# Mutating a minibinder against a Bacteroidota thioredoxin domain-containing protein

Target sequence: MTDSLKQKIATEKGLIAYFYSDRCAPCISLRPKVSQMVGGGFPGMGLVFINSEDHPETTAHFSVFANPAIIVFFEGKEYRRYSKYISINELGGDIERIYTMVFE

Starting binder, 74 residues: NPNLSLEERLLKAIMAEDIDHKEAWDIGYEIDQKGAYSSEKLKKLVHLSFDYLVDPTEENLKKAKELAKEIKNQ

Backbone model:
Amino acid sequence: MTDSLKQKIATEKGLIAYFYSDRCAPCISLRPKVSQMVGGGFPGMGLVFINSEDHPETTAHFSVFANPAIIVFFEGKEYRRYSKYISINELGGDIERIYTMVFE
Amino acid sequence: NPNLSLEERLLKAIMAEDIDHKEAWDIGYEIDQKGAYSSEKLKKLVHLSFDYLVDPTEENLKKAKELAKEIKNQ
Repeated sequence: MTDSLKQKIATEKGLIAYFYSDRCAPCISLRPKVSQMVGGGFPGMGLVFINSEDHPETTAHFSVFANPAIIVFFEGKEYRRYSKYISINELGGDIERIYTMVFE
Repeated sequence: NPNLSLEERLLKAIMAEDIDHKEAWDIGYEIDQKGAYSSEKLKKLVHLSFDYLVDPTEENLKKAKELAKEIKNQ
């Protein structure tokens, strides 16, 4: 998982990495809203879901210490990361500011 | 309040006029992590507290407050 995620970060113009676990009830609430927002508003963004329990090496490599966690990459660089208190409107607004600059 | 159960703390947090959505989320998270669900309604309320933090609309707040009132009146 780690190498494939690193390759996607390096090659895609925009990528969202969503870290979750099956024991994370807030992750269940947030996940469909992130999928809907990305699909509806930011179709150029890649979206990858990483199960932290299945991929502890990948989770540690990216310094993710709690779920849910979201890391947004543009052009191979980390733009922002979010954990715990994640608002869909804040996430969407942050992406929108950069998305038009990158995908224009 | 240290003398309130997790359920009572969640109800109080959600029913407050100036709801603190992070406080409600934190109490809900603790209930979930400890498996401290006394009822299916409490489980639903915990999930509504997560939904409200993610998307703090009037509709989501109303759903949470209505269920909290229902639980309190049991």

The site spanned two neighboring parts of the target: the stretch from Arg23 to Lys33, which runs into a helix, and the segment from Lys84 to Ile88. The binder faced them with helices 2 and 3. All structures here were computed, and each effect on binding was judged from how a predicted interface scored, not from measurement.

## Helix 3 and its neighbors

Round 1 made two mutations in the binder, His47 to Phe and Val54 to Phe. His47 had only grazed the target's Ala25 and Ser29, while Val54 lay against Leu30, Lys33 and Ile88. The pair scored above the start and became the running best. Phe47 settled against the target's Ala25 and Ile28. Phe54 reached Pro26, Ser29, Leu30, Lys33 and Ile86, keeping the backbone hydrogen bond to Ile88. Either ring could have helped by covering nonpolar surface.

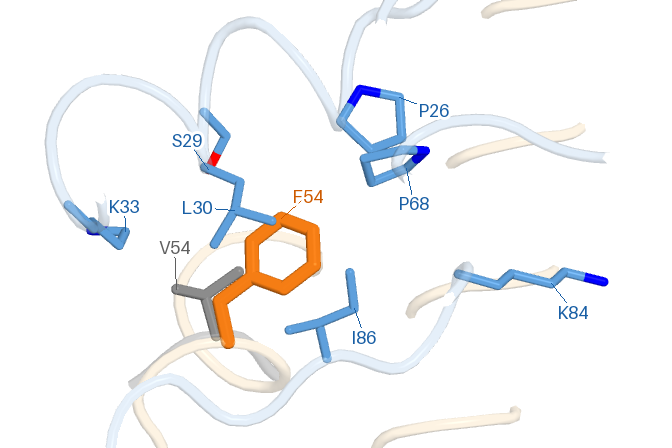
Val54 to Phe near target Pro26, Leu30, Lys33 and Ile86, with the old side chain gray, the new one orange and target residues blue. Dashes in these pictures mark polar contacts in a single prediction; the text counts only contacts that most of the models share.

Round 2 combined Phe47 to Gln with Leu53 to Gly. The old side chains rested on the target's Ala25 and Ile28, and on its Tyr85, respectively. This design was inferior by the score. Gln47 merely brushed Ser29 and Gly53 hardly reached Ile86, so lost hydrophobic contact at either position was a likely cause.

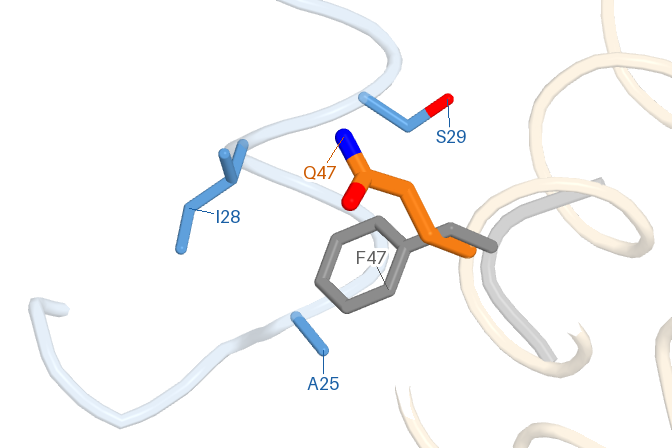
Phe47 to Gln beside target Ala25, Ile28 and Ser29.

Round 3 lengthened two acids, Asp26 to Glu and Asp51 to Glu. Asp26 hydrogen-bonded to the target's Tyr85, while Asp51 had a hydrogen bond to Ser29 and a salt bridge to Lys33. The result scored below the running best. Glu26 kept Tyr85 and added a salt bridge to Lys84, but Glu51 almost lost touch with both partners. The shorter acid may have fitted position 51 more closely, although the binder's Asp55 took over the bridge to Lys33.

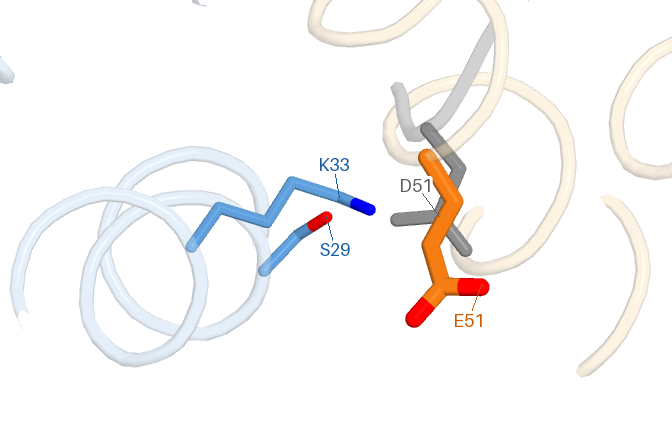
Asp51 to Glu with target Ser29 and Lys33.

In round 4, Phe50 to Tyr added a hydroxyl to a ring touching the target's Ala25, Pro26 and Ser29. The variant scored far below the running best. Tyr50 kept Ala25 and Pro26 but not Ser29, and the binder's Asp26 and Leu53 no longer pressed against Tyr85. The hydroxyl may have been hard to accommodate in a close, nonpolar fit.

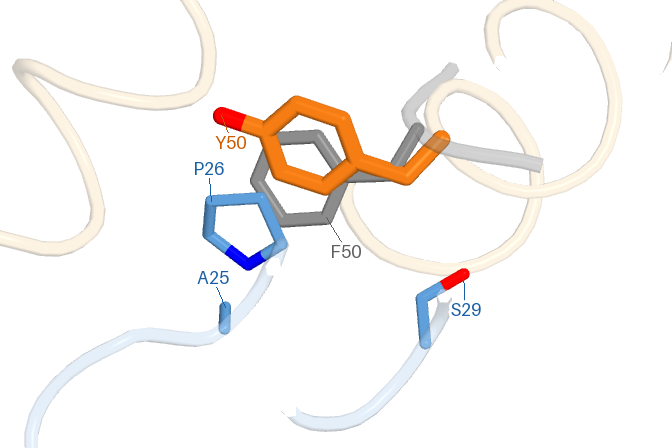
Phe50 to Tyr near target Ala25, Pro26 and Ser29.

## Around target Tyr85 and Ile88

Round 5 tried Lys22 to Tyr, where the lysine leaned on the target's Tyr85. The score was about level, and the running best stayed. Tyr22 touched the same residue, so an aromatic partner apparently offered nothing extra.

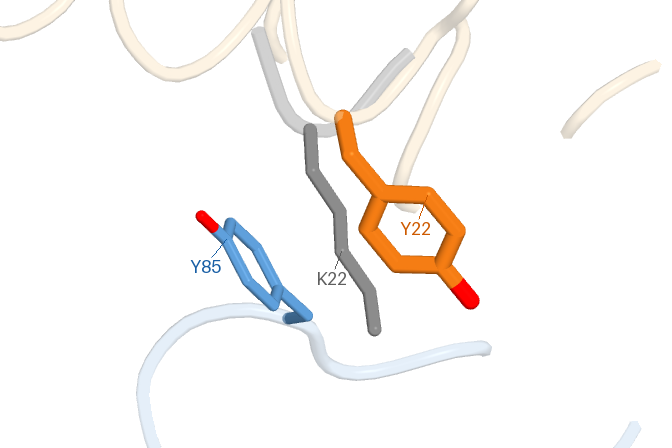
Lys22 to Tyr next to target Tyr85.

Round 6 paired Asp26 to Met with Asp55 to Lys. Asp26 had its hydrogen bond to the target's Tyr85, and Asp55, in the loop after helix 3, touched Ile88. By the score, the pair was far inferior. Met26 only skimmed Lys84 and Tyr85, and Lys55 made no lasting contact. The lost hydrogen bond or a new positive charge near the target's Lys33 could have been responsible.

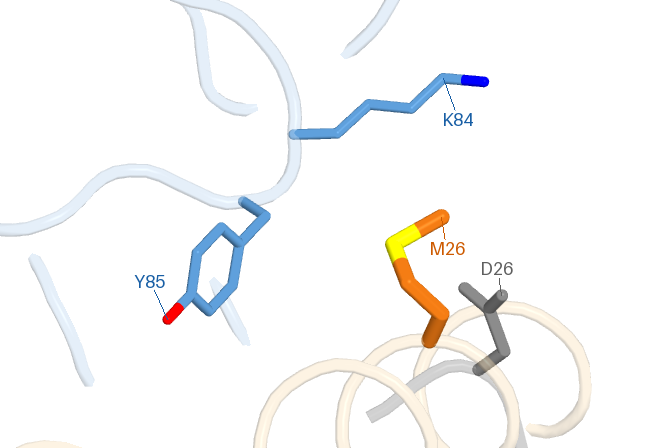
Asp26 to Met with target Lys84 and Tyr85.

Phe54 to Trp, in round 7, enlarged the ring lying among the target's Pro26, Ser29, Leu30, Lys33 and Ile86. It scored below the running best. Trp54 retained nearly the same neighbors and hydrogen-bonded to Ser29, so the contacts gave no clear explanation. The indole may have been too bulky.

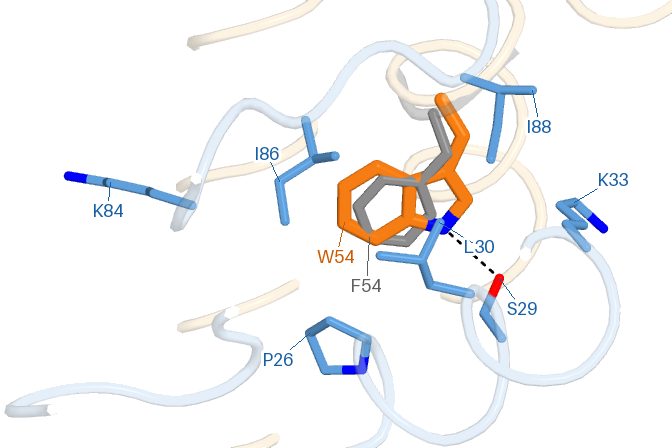
Phe54 to Trp among target Pro26, Ser29, Leu30, Lys33 and Ile86.

Round 8 introduced Gln33 to Leu and Leu53 to Phe. The binder's Gln33 hydrogen-bonded to the backbone of the target's Arg23, and Leu53 sat against Tyr85. The design fell far below the running best in score. Leu33, unable to make that side-chain bond, had no stable target contact, while Phe53 still met Tyr85. The missing bond or crowding by the ring might explain the drop.

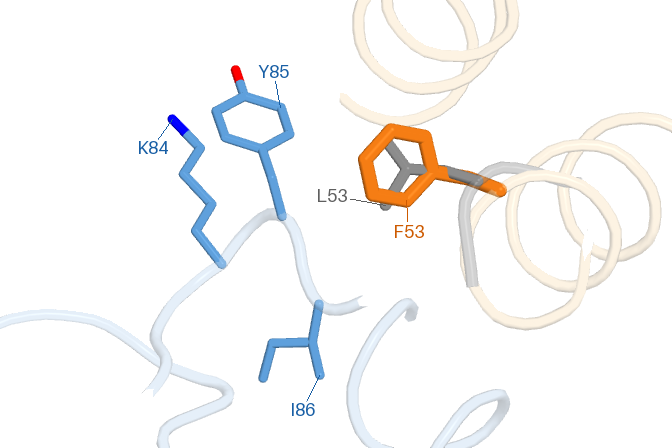
Leu53 to Phe beside target Lys84, Tyr85 and Ile86.

## Between target Pro26 and Tyr85

Round 9 brought back Asp26 to Glu, now with Phe50 to Gly. Asp26 contacted the target's Tyr85, and Phe50 covered Ala25, Pro26 and Ser29. The variant was far inferior by the score, and could not be placed reliably on the target. Glu26 had been compatible with a docked model in round 3, which made removal of the ring the likelier cause.

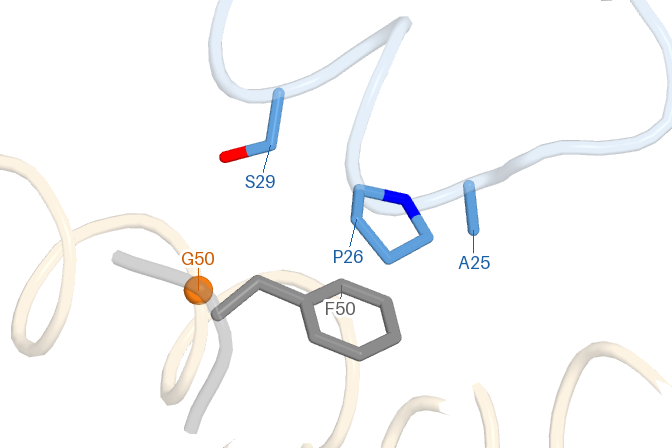
Phe50 to Gly with target Ala25, Pro26 and Ser29.

Round 10 changed Lys22 to Glu and Trp25 to Tyr on helix 2. Both old residues touched the target's Tyr85, and Trp25 also met Pro26 and Lys84. The pair was superior by the score and became the running best. Glu22 stayed against Tyr85, while Tyr25 kept Pro26 and Tyr85 but let go of Lys84. No added contact explained the gain. An acid might have suited the vicinity of the target's Lys84, or the smaller ring might have fitted more easily.

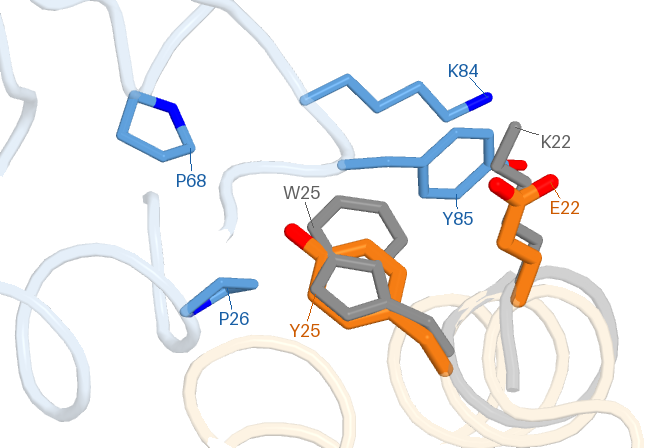
Trp25 to Tyr and Lys22 to Glu near target Pro26, Pro68, Lys84 and Tyr85.

In round 11 the mutations were Asp51 to Gln and Leu53 to Tyr. Asp51 bonded to the target's Ser29 and Lys33, and Leu53 adjoined Tyr85. Together they scored below the new running best. Gln51 lost the salt bridge and scarcely reached Ser29, while Tyr53 remained on Tyr85. The binder's Phe54 also lost its backbone bond to Ile88, suggesting that helix 3 had shifted.

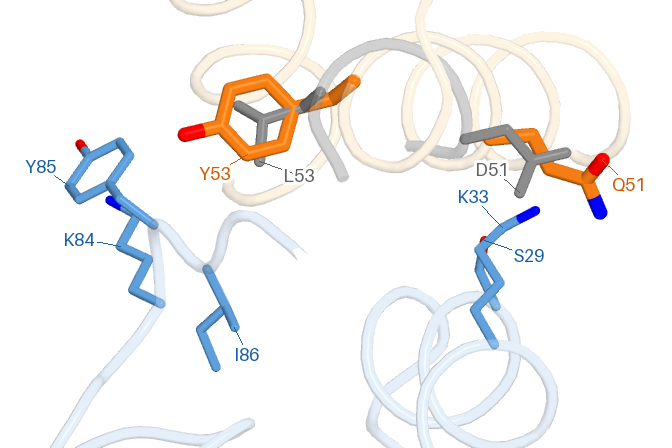
Leu53 to Tyr and Asp51 to Gln with target Ser29, Lys33 and Tyr85.

Round 12 took Glu22 to Ile and Tyr25 to Val. Both had contacted the target's Tyr85, and Tyr25 touched Pro26 too. The score came out far below the running best, with no dependable binding pose predicted. Valine probably could not replace the ring's surface, and both new residues are beta-branched, which tends to disfavor a helix.

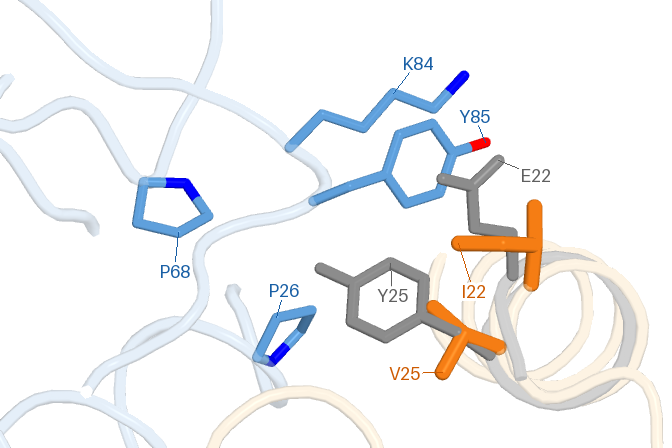
Tyr25 to Val and Glu22 to Ile near target Pro26 and Tyr85.

## Along helix 3

Round 13 made the reversion Phe54 to Val, removing the ring that spanned the target's Pro26, Ser29, Leu30, Lys33 and Ile86. The reverted design was inferior by the score. Val54 touched Leu30, Lys33 and Ile88 and kept the backbone bond, but fell short of the other residues. This single change supported a contribution from Phe54 in round 1, probably through fuller packing.

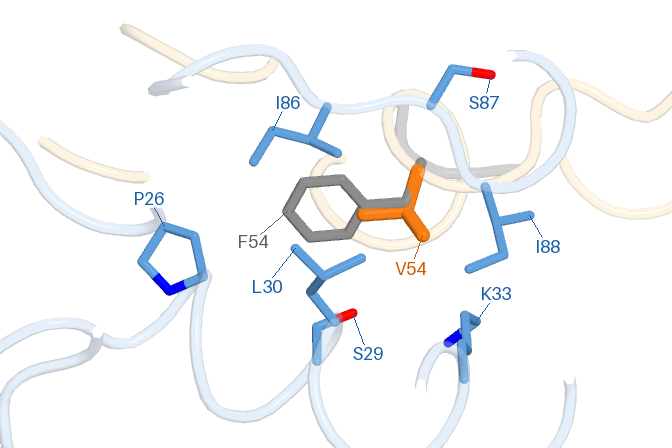
Phe54 to Val with target Pro26, Ser29, Leu30, Lys33, Ile86 and Ile88.

Round 14 tested Leu42 to Asp, at a helix 3 position with no regular target contact. It scored above the running best and replaced it. Asp42 did not engage the target either, but helix 2 changed its contacts. The binder's His21 gained a hydrogen bond to the target's Tyr85, and Tyr29 gained one to the backbone of Asn67. Meanwhile Glu22 left Tyr85, Asp26 lost its hydrogen bond there, and Tyr25 moved off the target's Pro26. The effect seemed indirect, and its mechanism was unclear.

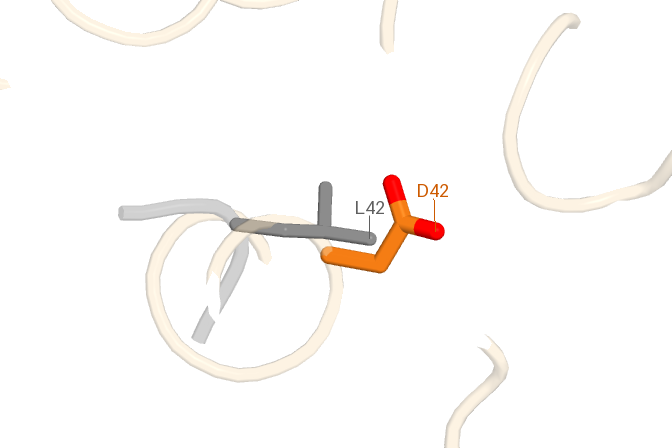
Leu42 to Asp, with no target residue close enough to be drawn.

## Around target Ala25 and Pro26

Round 15 joined Asp32 to Glu with Phe47 to Trp. Asp32 nestled against the target's Cys24, Ala25 and Pro26 and hydrogen-bonded to the Ala25 backbone, while Phe47 covered Ala25 and Ile28. The combination scored far below the running best, and its position on the target was uncertain. Both side chains had grown, so either may have crowded this patch.

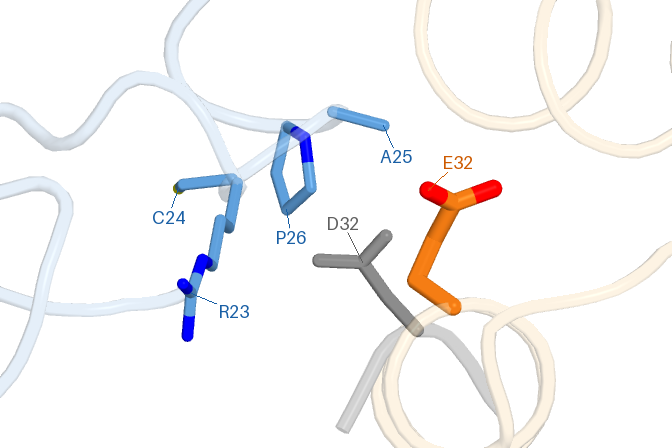
Asp32 to Glu near target Arg23, Cys24, Ala25 and Pro26.

Round 16 altered the same aspartate alone, Asp32 to Asn, preserving its size beside the target's Cys24, Ala25 and Pro26. The score ranked it inferior. Asn32 hydrogen-bonded to the backbones of Arg23 and Ala25 but lost Pro26, and the binder's Pro56 parted from Ser87. A negative charge may have suited this spot, where backbone NH groups are exposed at the start of the target's helix.

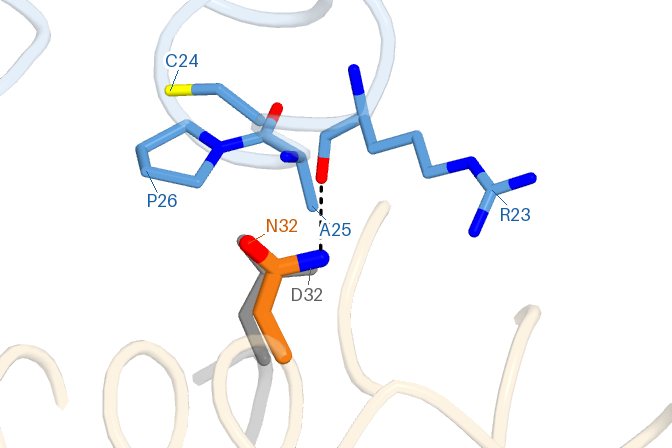
Asp32 to Asn with target Arg23, Cys24, Ala25 and Pro26.

Round 17 made Phe50 to Lys, where the ring now rested on the target's Ala25 and Pro26. This was far inferior by the score, and no trustworthy arrangement of the complex emerged. A flexible, charged side chain was probably a poor substitute on that nonpolar surface.

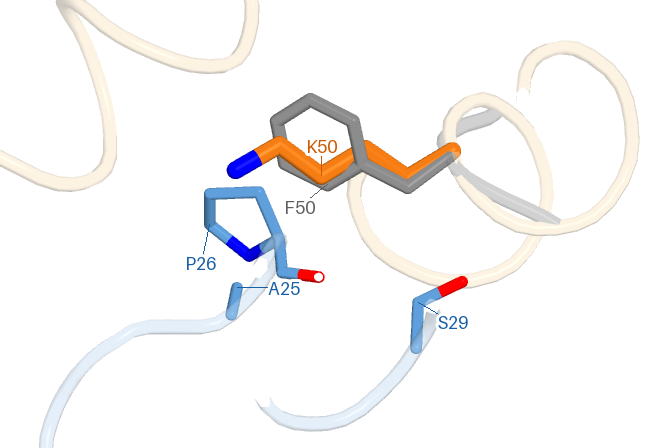
Phe50 to Lys, overlaid on the earlier design's pose, near target Ala25, Pro26 and Ser29.

Round 18 revisited Phe50 to Tyr on the updated running best, again over the target's Ala25 and Pro26. It scored below that design. Tyr50 kept both contacts, but the binder's His21 and Tyr29 lost the hydrogen bonds gained in round 14, and helix 2 recovered several earlier contacts. As in round 4, the hydroxyl seemed to disturb neighboring residues.

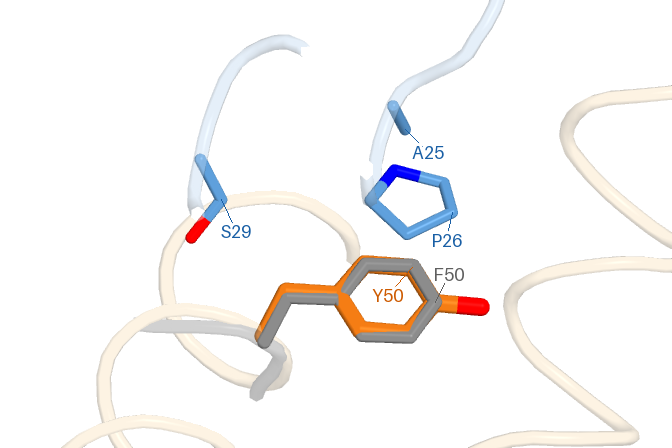
Phe50 to Tyr beside target Ala25, Pro26 and Ser29.

## The resulting interface

The best design overall came from round 14. It carried Lys22 to Glu, Trp25 to Tyr, Leu42 to Asp, His47 to Phe and Val54 to Phe, and scored far above the start, with a confidently predicted interface.

Final binder: NPNLSLEERLLKAIMAEDIDHEEAYDIGYEIDQKGAYSSEKDKKLVFLSFDYLFDPTEENLKKAKELAKEIKNQ

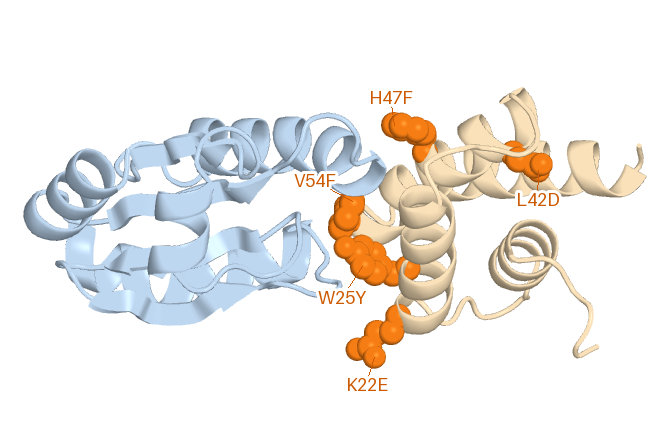
The final complex, with the target pale blue, the binder pale orange and side chains that differ from the start as orange spheres.

The predictions favored a nonpolar face on binder helix 3. Phe50 over the target's Ala25 and Pro26 was preferred to both Tyr and Lys. Phe54, near Leu30 and Lys33 and backbone-bonded to Ile88, was preferred to smaller Val and larger Trp. Phe47 against Ile28 and Leu53 against Tyr85 completed the face, though both were changed only in pairs.

Around it, the models favored short acids: binder Asp32 at the target's Ala25 backbone and, on paired evidence, Asp51 at Ser29 and Lys33. Helix 2 met the target's Tyr85 with His21 and Tyr25, and the Asn67 backbone with Tyr29. Away from the target, Asp was favored over Leu at binder position 42.

The predictions argued against removing the interface rings, putting polar groups at binder position 50, and lengthening or neutralizing the acids at positions 32 and 51. An extra hydrogen bond, as with Trp54 or Asn32, was not enough to improve predicted binding.